Changing a minibinder for a DUF4168 domain-containing protein

The target, a DUF4168 domain-containing protein from Saccharospirillum sp.: MSHLKWLVTGLTLVVAAALSPAMAEDGAANVDDAQLEQFAAALTDVRDLGNEYSEQIASAESQEEARELQQEAQVEMVAAVEDTGMTVAEYNQIAEQMSQSPELMERVQTMLQ

The starting minibinder, 63 residues long: MSEEERIEKFQELIKKAAEKLIEKGLLAEENKILFFFAMMFIFLNNPDFDEKKFEKIIDKILN

Here is the predicted structure of the unmutated complex.
Amino acid sequence: MSHLKWLVTGLTLVVAAALSPAMAEDGAANVDDAQLEQFAAALTDVRDLGNEYSEQIASAESQEEARELQQEAQVEMVAAVEDTGMTVAEYNQIAEQMSQSPELMERVQTMLQ
Amino acid sequence: MSEEERIEKFQELIKKAAEKLIEKGLLAEENKILFFFAMMFIFLNNPDFDEKKFEKIIDKILN
Repeated sequence: MSHLKWLVTGLTLVVAAALSPAMAEDGAANVDDAQLEQFAAALTDVRDLGNEYSEQIASAESQEEARELQQEAQVEMVAAVEDTGMTVAEYNQIAEQMSQSPELMERVQTMLQ
Repeated sequence: MSEEERIEKFQELIKKAAEKLIEKGLLAEENKILFFFAMMFIFLNNPDFDEKKFEKIIDKILN
């Protein structure tokens, strides 16, 4: 119950904020089960990378080190998305469709279990 | 305060941090959603990762 609740609440606000003008160009792509599996796998890898880099940044001794770690984290997260077989643009498009579809959110949540 | 209110507050913190990071060239615009999902995922699944820890991390990058 709490997992489903955090997805619905969190993704509604996140995607609305992230969907300001930068996302508006890429409309309606169909999302099949294979794409959602790629998306869910990417989410898991992005979470793991986020945990690892967050600890390193918290322990950084300078702003320069923290900024280098932040840039490295982005490179690694993009690579993780691409390793599933999708682009970052496709990832963003699925995230947009999840904000408009509680059914897609539930499907992704199930895959993250 | 309810958990939904805590989640909403944290979402706003991430959104503001992402905007500042983009302004400084430290986060690419197309990676904003990746950043947000990573931070939200950690926050919701790691009880040791709270607003204070997030703010410390962002402060080290920005200041």

The binder's second helix lies against a largely hydrophobic target surface that includes L43, V46, M77, V78 and Y91. The preceding loop hydrogen-bonds to target Q70, Q71 and Q74. The first helix meets the target's N-terminal stretch, and the third sits near target I57 and A58.

All structures and binding effects here are computed rather than measured. Each step makes one change to the template, the best design so far.

1. Problem: What does K32Y do to the predicted strength of the complex? Solution: Strengthens it, and Y32 enters the template. In the binder's second helix, K32 rests against target A18, whereas tyrosine finds no lasting partner. Elsewhere, binder E4 trades a salt bridge to target K5 for packing on target W6. The contacts do not clearly explain the gain.

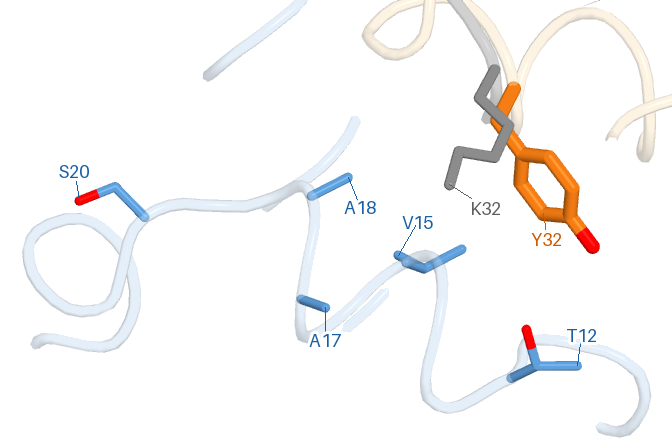
K32Y near target V15, A17 and A18, with the old side chain gray, the new one orange and target residues blue. Each close-up shows one of several predicted models, with close polar atoms joined by dashes; only those that persist from model to model count as bonds in the text.

2. Problem: Consider F37L. Does it raise, lower, or preserve predicted binding? Solution: Raises it, and L37 is carried forward. This second-helix position keeps its contacts with target L7, V8, L11, L43 and Y91, giving up A95, while binder L34 gains target V46. The smaller hydrophobic side chain may let the helix settle more comfortably.

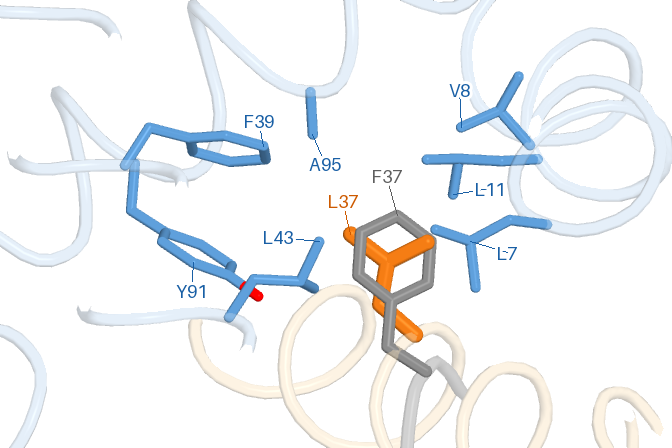
F37L among target L7, V8, L11, L43, Y91 and A95.

3. Problem: Does K24R improve predicted binding? Solution: No, it's roughly neutral, and the template keeps K24. This first-helix lysine only grazes target R67. Arginine keeps a positive charge close to that positive residue, so it offers no better complement.

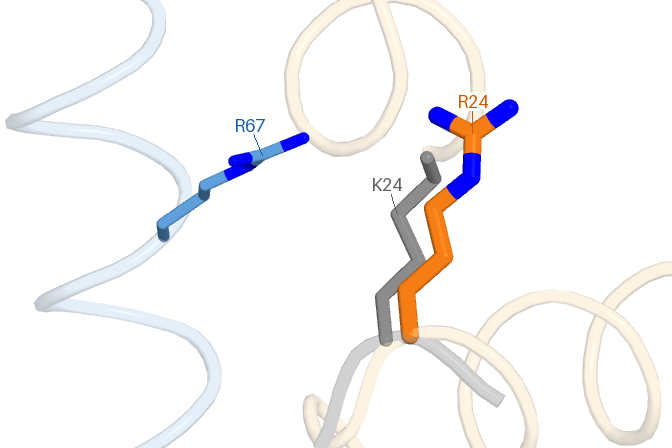
K24R beside target R67.

4. Problem: What does I42S do to the modelled strength of the complex? Solution: Weakens it greatly, so I42 stays. Serine still touches target G50 and N51 from the second helix, but the binder shifts and its L26 loses target R67. Glycine has no side chain, and isoleucine's nonpolar bulk probably fills the space over G50 better.

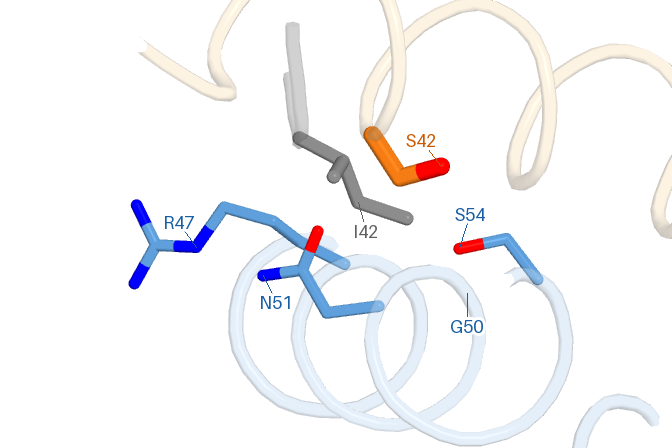
I42S with target R47, G50, N51 and S54.

5. Problem: Consider L27H. Does it raise, lower, or preserve computed binding? Solution: Lowers it sharply, and the change is dropped. In the binder's loop, leucine lies against target Q74. With histidine the binder moves, H27 merely brushes target A18, and neighbouring L26 loses its backbone hydrogen bond to target Q70. Leucine may help hold the loop against the glutamines.

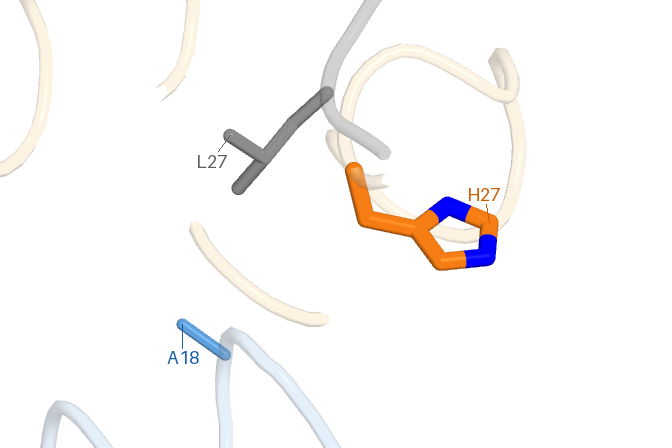
L27H near target A18, with the old binder laid onto the new pose.

6. Problem: Does M40Y improve predicted binding? Solution: Yes, and Y40 joins the template. This second-helix position switches from target L7 to L11. Binder F36, L37 and A38 gain packing on target L13, M98 and V46 respectively, though binder Q11 loses a hydrogen bond to the backbone of target W6. The benefit may come from better hydrophobic packing along the helix.

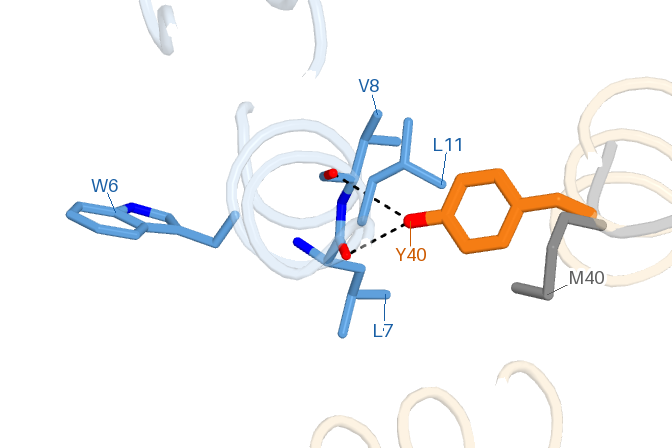
M40Y with target W6, L7, V8 and L11.

7. Problem: What does L27F do to the expected strength of the complex? Solution: Weakens it greatly, so L27 remains. Phenylalanine keeps the contact with target Q74 and adds Q70, but binder G25 loses its backbone hydrogen bond to target Q71. Since phenylalanine is nonpolar, the trouble it shares with histidine may be a rigid ring that fits this loop poorly.

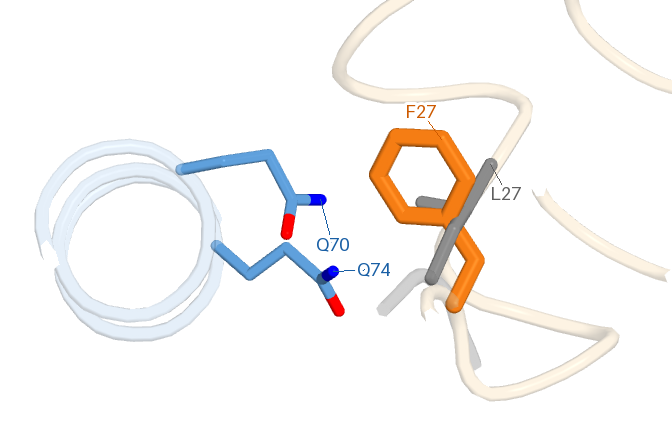
L27F beside target Q70 and Q74.

8. Problem: Consider L34F. Does it raise, lower, or preserve predicted binding? Solution: Lowers it substantially, and L34 is kept. This second-helix leucine sits among target V46, M77, V78, V88 and Y91. Phenylalanine touches these and V81 too, while binder L37 loses target Y91. The pocket may be too snug for the ring, despite the added contact.

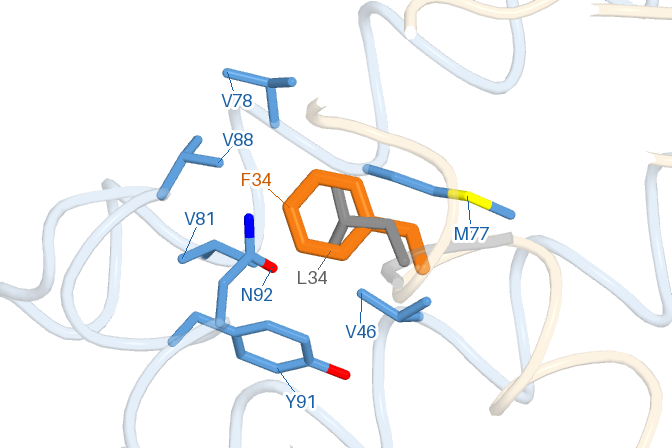
L34F among target V46, M77, V78, V81, V88 and Y91.

9. Problem: Does L27Y improve modelled binding? Solution: No, it makes it far worse, and the template stands. The binder repositions, and tyrosine leaves target Q74 for A18, L19 and P21, hydrogen-bonding to the A18 backbone. The loop loses backbone hydrogen bonds to target Q70 and Q71, again suggesting that a ring here disturbs its seating.

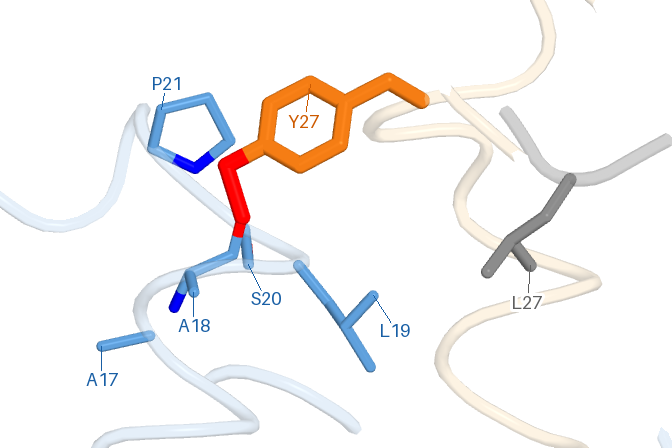
L27Y near target A18, L19 and P21, with the old binder laid onto the new pose.

10. Problem: What does I7M do to the predicted strength of the complex? Solution: Weakens it, so I7 stays. This first-helix position exchanges target L7 for W6, and binder L37 loses target L43. Branched isoleucine may brace the target's N-terminal stretch better than flexible methionine.

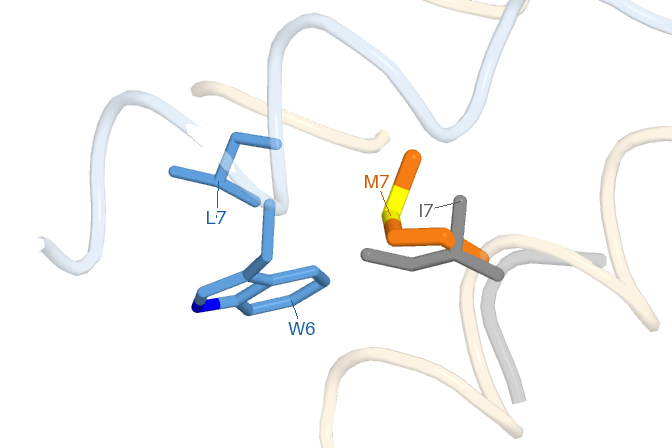
I7M beside target W6 and L7.

11. Problem: Consider K60L. Does it raise, lower, or preserve computed binding? Solution: Preserves it, and the template keeps K60. In the third helix, leucine retains lysine's packing on target I57 and A58 but cannot make its hydrogen bonds to the backbone of target A58 and A60. These may matter little, or be offset by a new backbone hydrogen bond from binder I61 to target Q63.

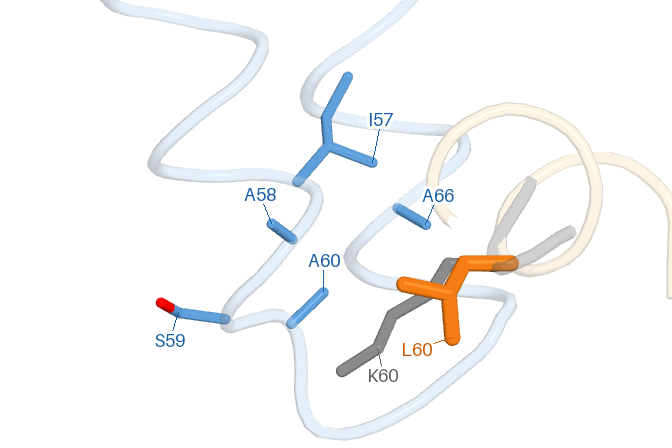
K60L with target I57, A58 and A60.

12. Problem: Does E4M improve predicted binding? Solution: No, it's about even, and E4 remains. The first-helix glutamate only skims target W6, and methionine makes similarly faint contact with target L19. Neither seems engaged enough to contribute much.

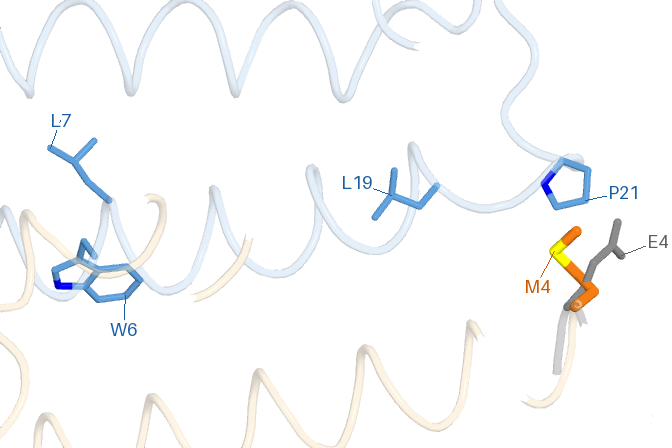
E4M near target W6, L7, L19 and P21.

13. Problem: What does E4Y do to the modelled strength of the complex? Solution: Nothing notable, so the template is unchanged. Tyrosine rests against target W6 more fully than glutamate does. Aromatic rings often pair well, but this contact appears too peripheral to matter.

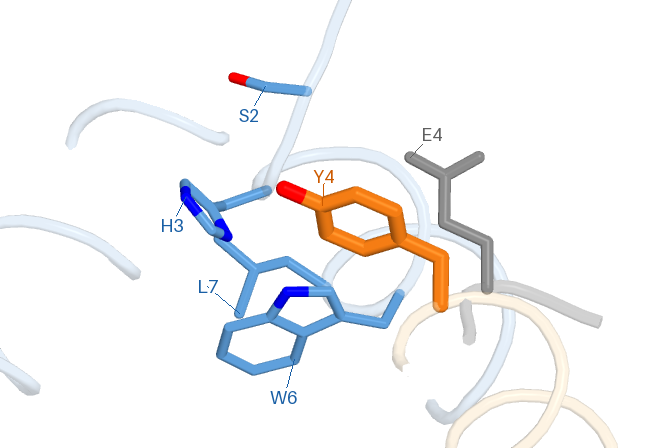
E4Y near target S2, H3, W6 and L7.

14. Problem: Consider L34R. Does it raise, lower, or preserve predicted binding? Solution: Lowers it drastically, and the change is discarded. The variant cannot be placed reliably on the target, so its contacts are unknown. Leucine's pocket around target V46, M77 and V78 probably suits neither arginine's length nor its charge.

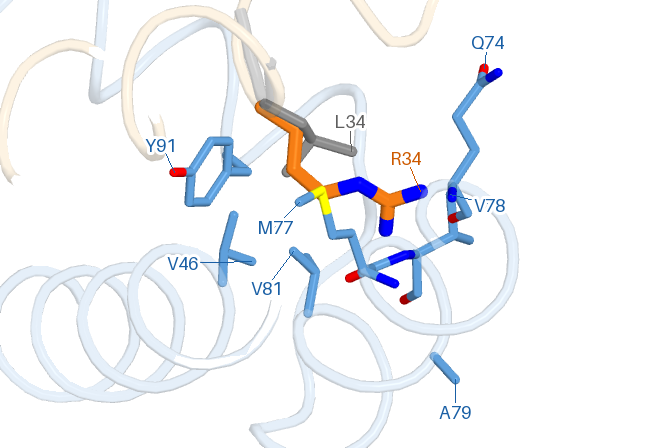
L34R laid onto the earlier design's pose, among target V46, M77, V78 and Y91.

15. Problem: Does L37F improve computed binding? Solution: No, it makes it worse, so L37 stays. Restoring phenylalanine keeps target L11 and M98 and adds A95, but gives up L43 and Y91. As in step 2, leucine seems the better fit, now with binder Y40 present.

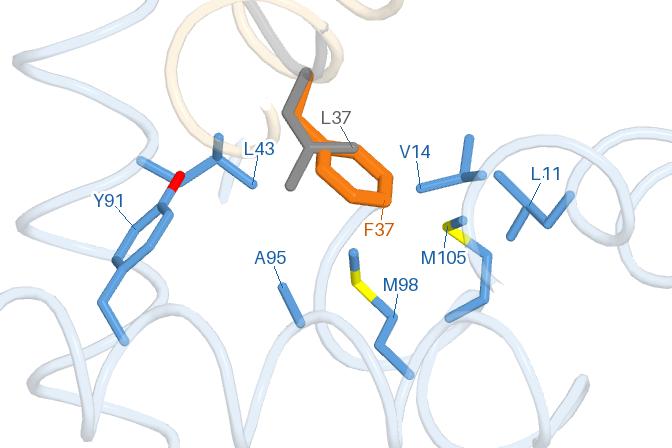
L37F among target L11, L43, Y91, A95 and M98.

16. Problem: What does A38F do to the predicted strength of the complex? Solution: Weakens it severely, and A38 is retained. This second-helix alanine touches target V46, while phenylalanine also reaches L49, G50, Y53 and M77. Binder L34 loses target V46, and binder G25 loses its hydrogen bond to target Q71. The ring may wedge into a closely fitted interface.

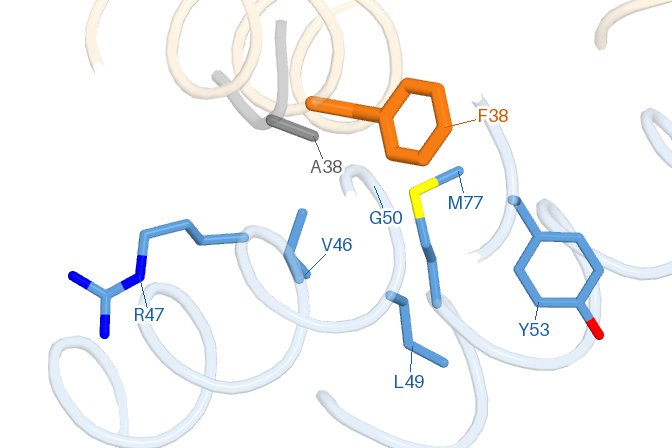
A38F among target V46, L49, G50, Y53 and M77.

17. Problem: Consider K60Y. Does it raise, lower, or preserve expected binding? Solution: Preserves it, and K60 stays. Tyrosine leaves target I57 and A58 to lie along A60, S62, Q63 and A66, hydrogen-bonding to the backbone of A60 and S62. Binder I61 loses packing on target A66 and Q70, so gains and losses may cancel.

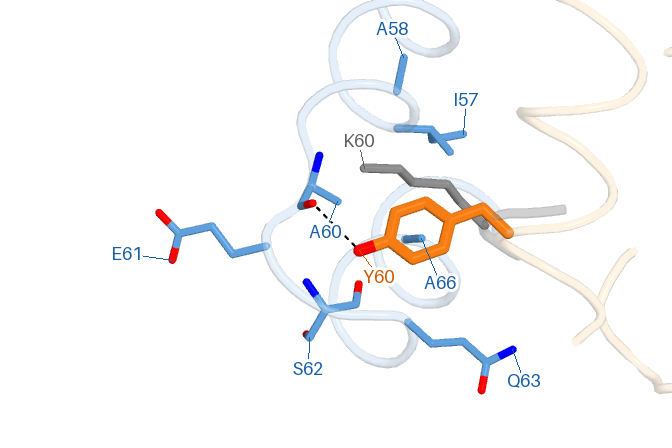
K60Y with target A58, A60, S62, Q63 and A66.

18. Problem: Does A28S improve predicted binding? Solution: No, it's roughly neutral, and A28 remains. This loop residue hydrogen-bonds to target Q74 through its backbone whether it is alanine or serine, which probably explains the tolerance.

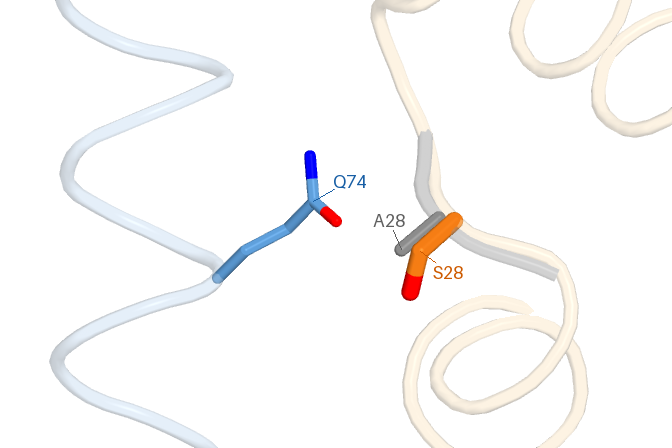
A28S beside target Q74.

19. Problem: What does K56Y do to the computed strength of the complex? Solution: Nothing notable, so K56 is kept. The third-helix lysine has no persistent target partner. Tyrosine reaches target A58, but binder K60 loses its packing on target I57 and A58, apparently an even trade.

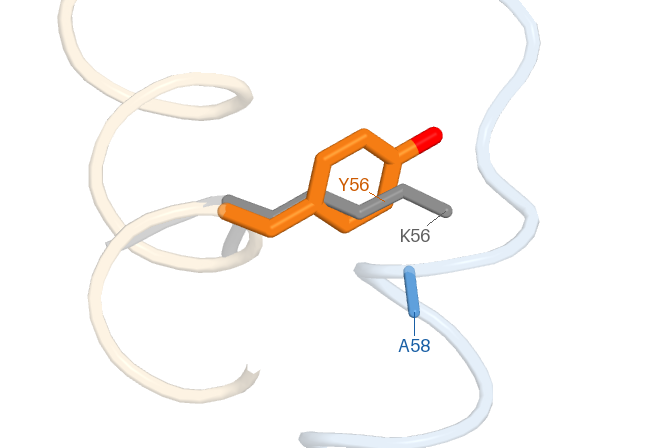
K56Y beside target A58.

The best design carries K32Y, F37L and M40Y. It is predicted to bind far better than the start, with a confidently modelled interface.

Its sequence: MSEEERIEKFQELIKKAAEKLIEKGLLAEENYILFFLAMYFIFLNNPDFDEKKFEKIIDKILN

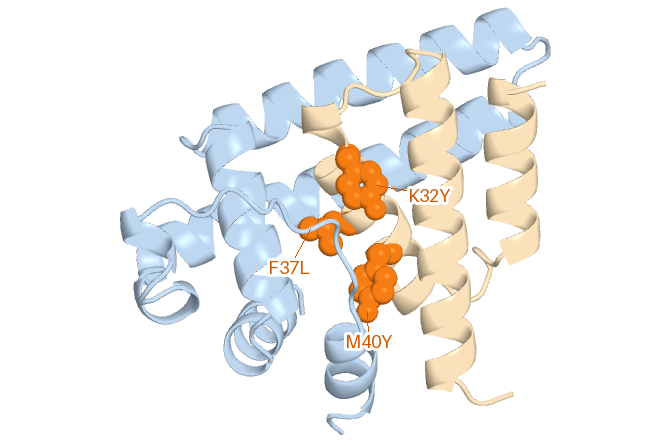
The final complex, with the target pale blue, the binder pale orange and the side chains changed by K32Y, F37L and M40Y as orange spheres.

For this target, the predictions favor a hydrophobic second helix with carefully sized side chains: leucine at binder positions 34 and 37, small alanine at 38, tyrosine at 40 against target L11, and isoleucine at 42 over target G50. They also favor binder Y32, for no clear reason, and isoleucine over methionine at 7. In the loop they favor L27, with the surrounding backbone hydrogen-bonded to target Q70, Q71 and Q74.

Binder positions 4, 24, 28, 56 and 60 tolerate the changes tried, without predicted gain. The predictions argue against rings at 27, phenylalanine at 34, 37 or 38, arginine at 34 and serine at 42. At the heart of this interface, they prefer a side chain that fits to a larger one that touches more of the target.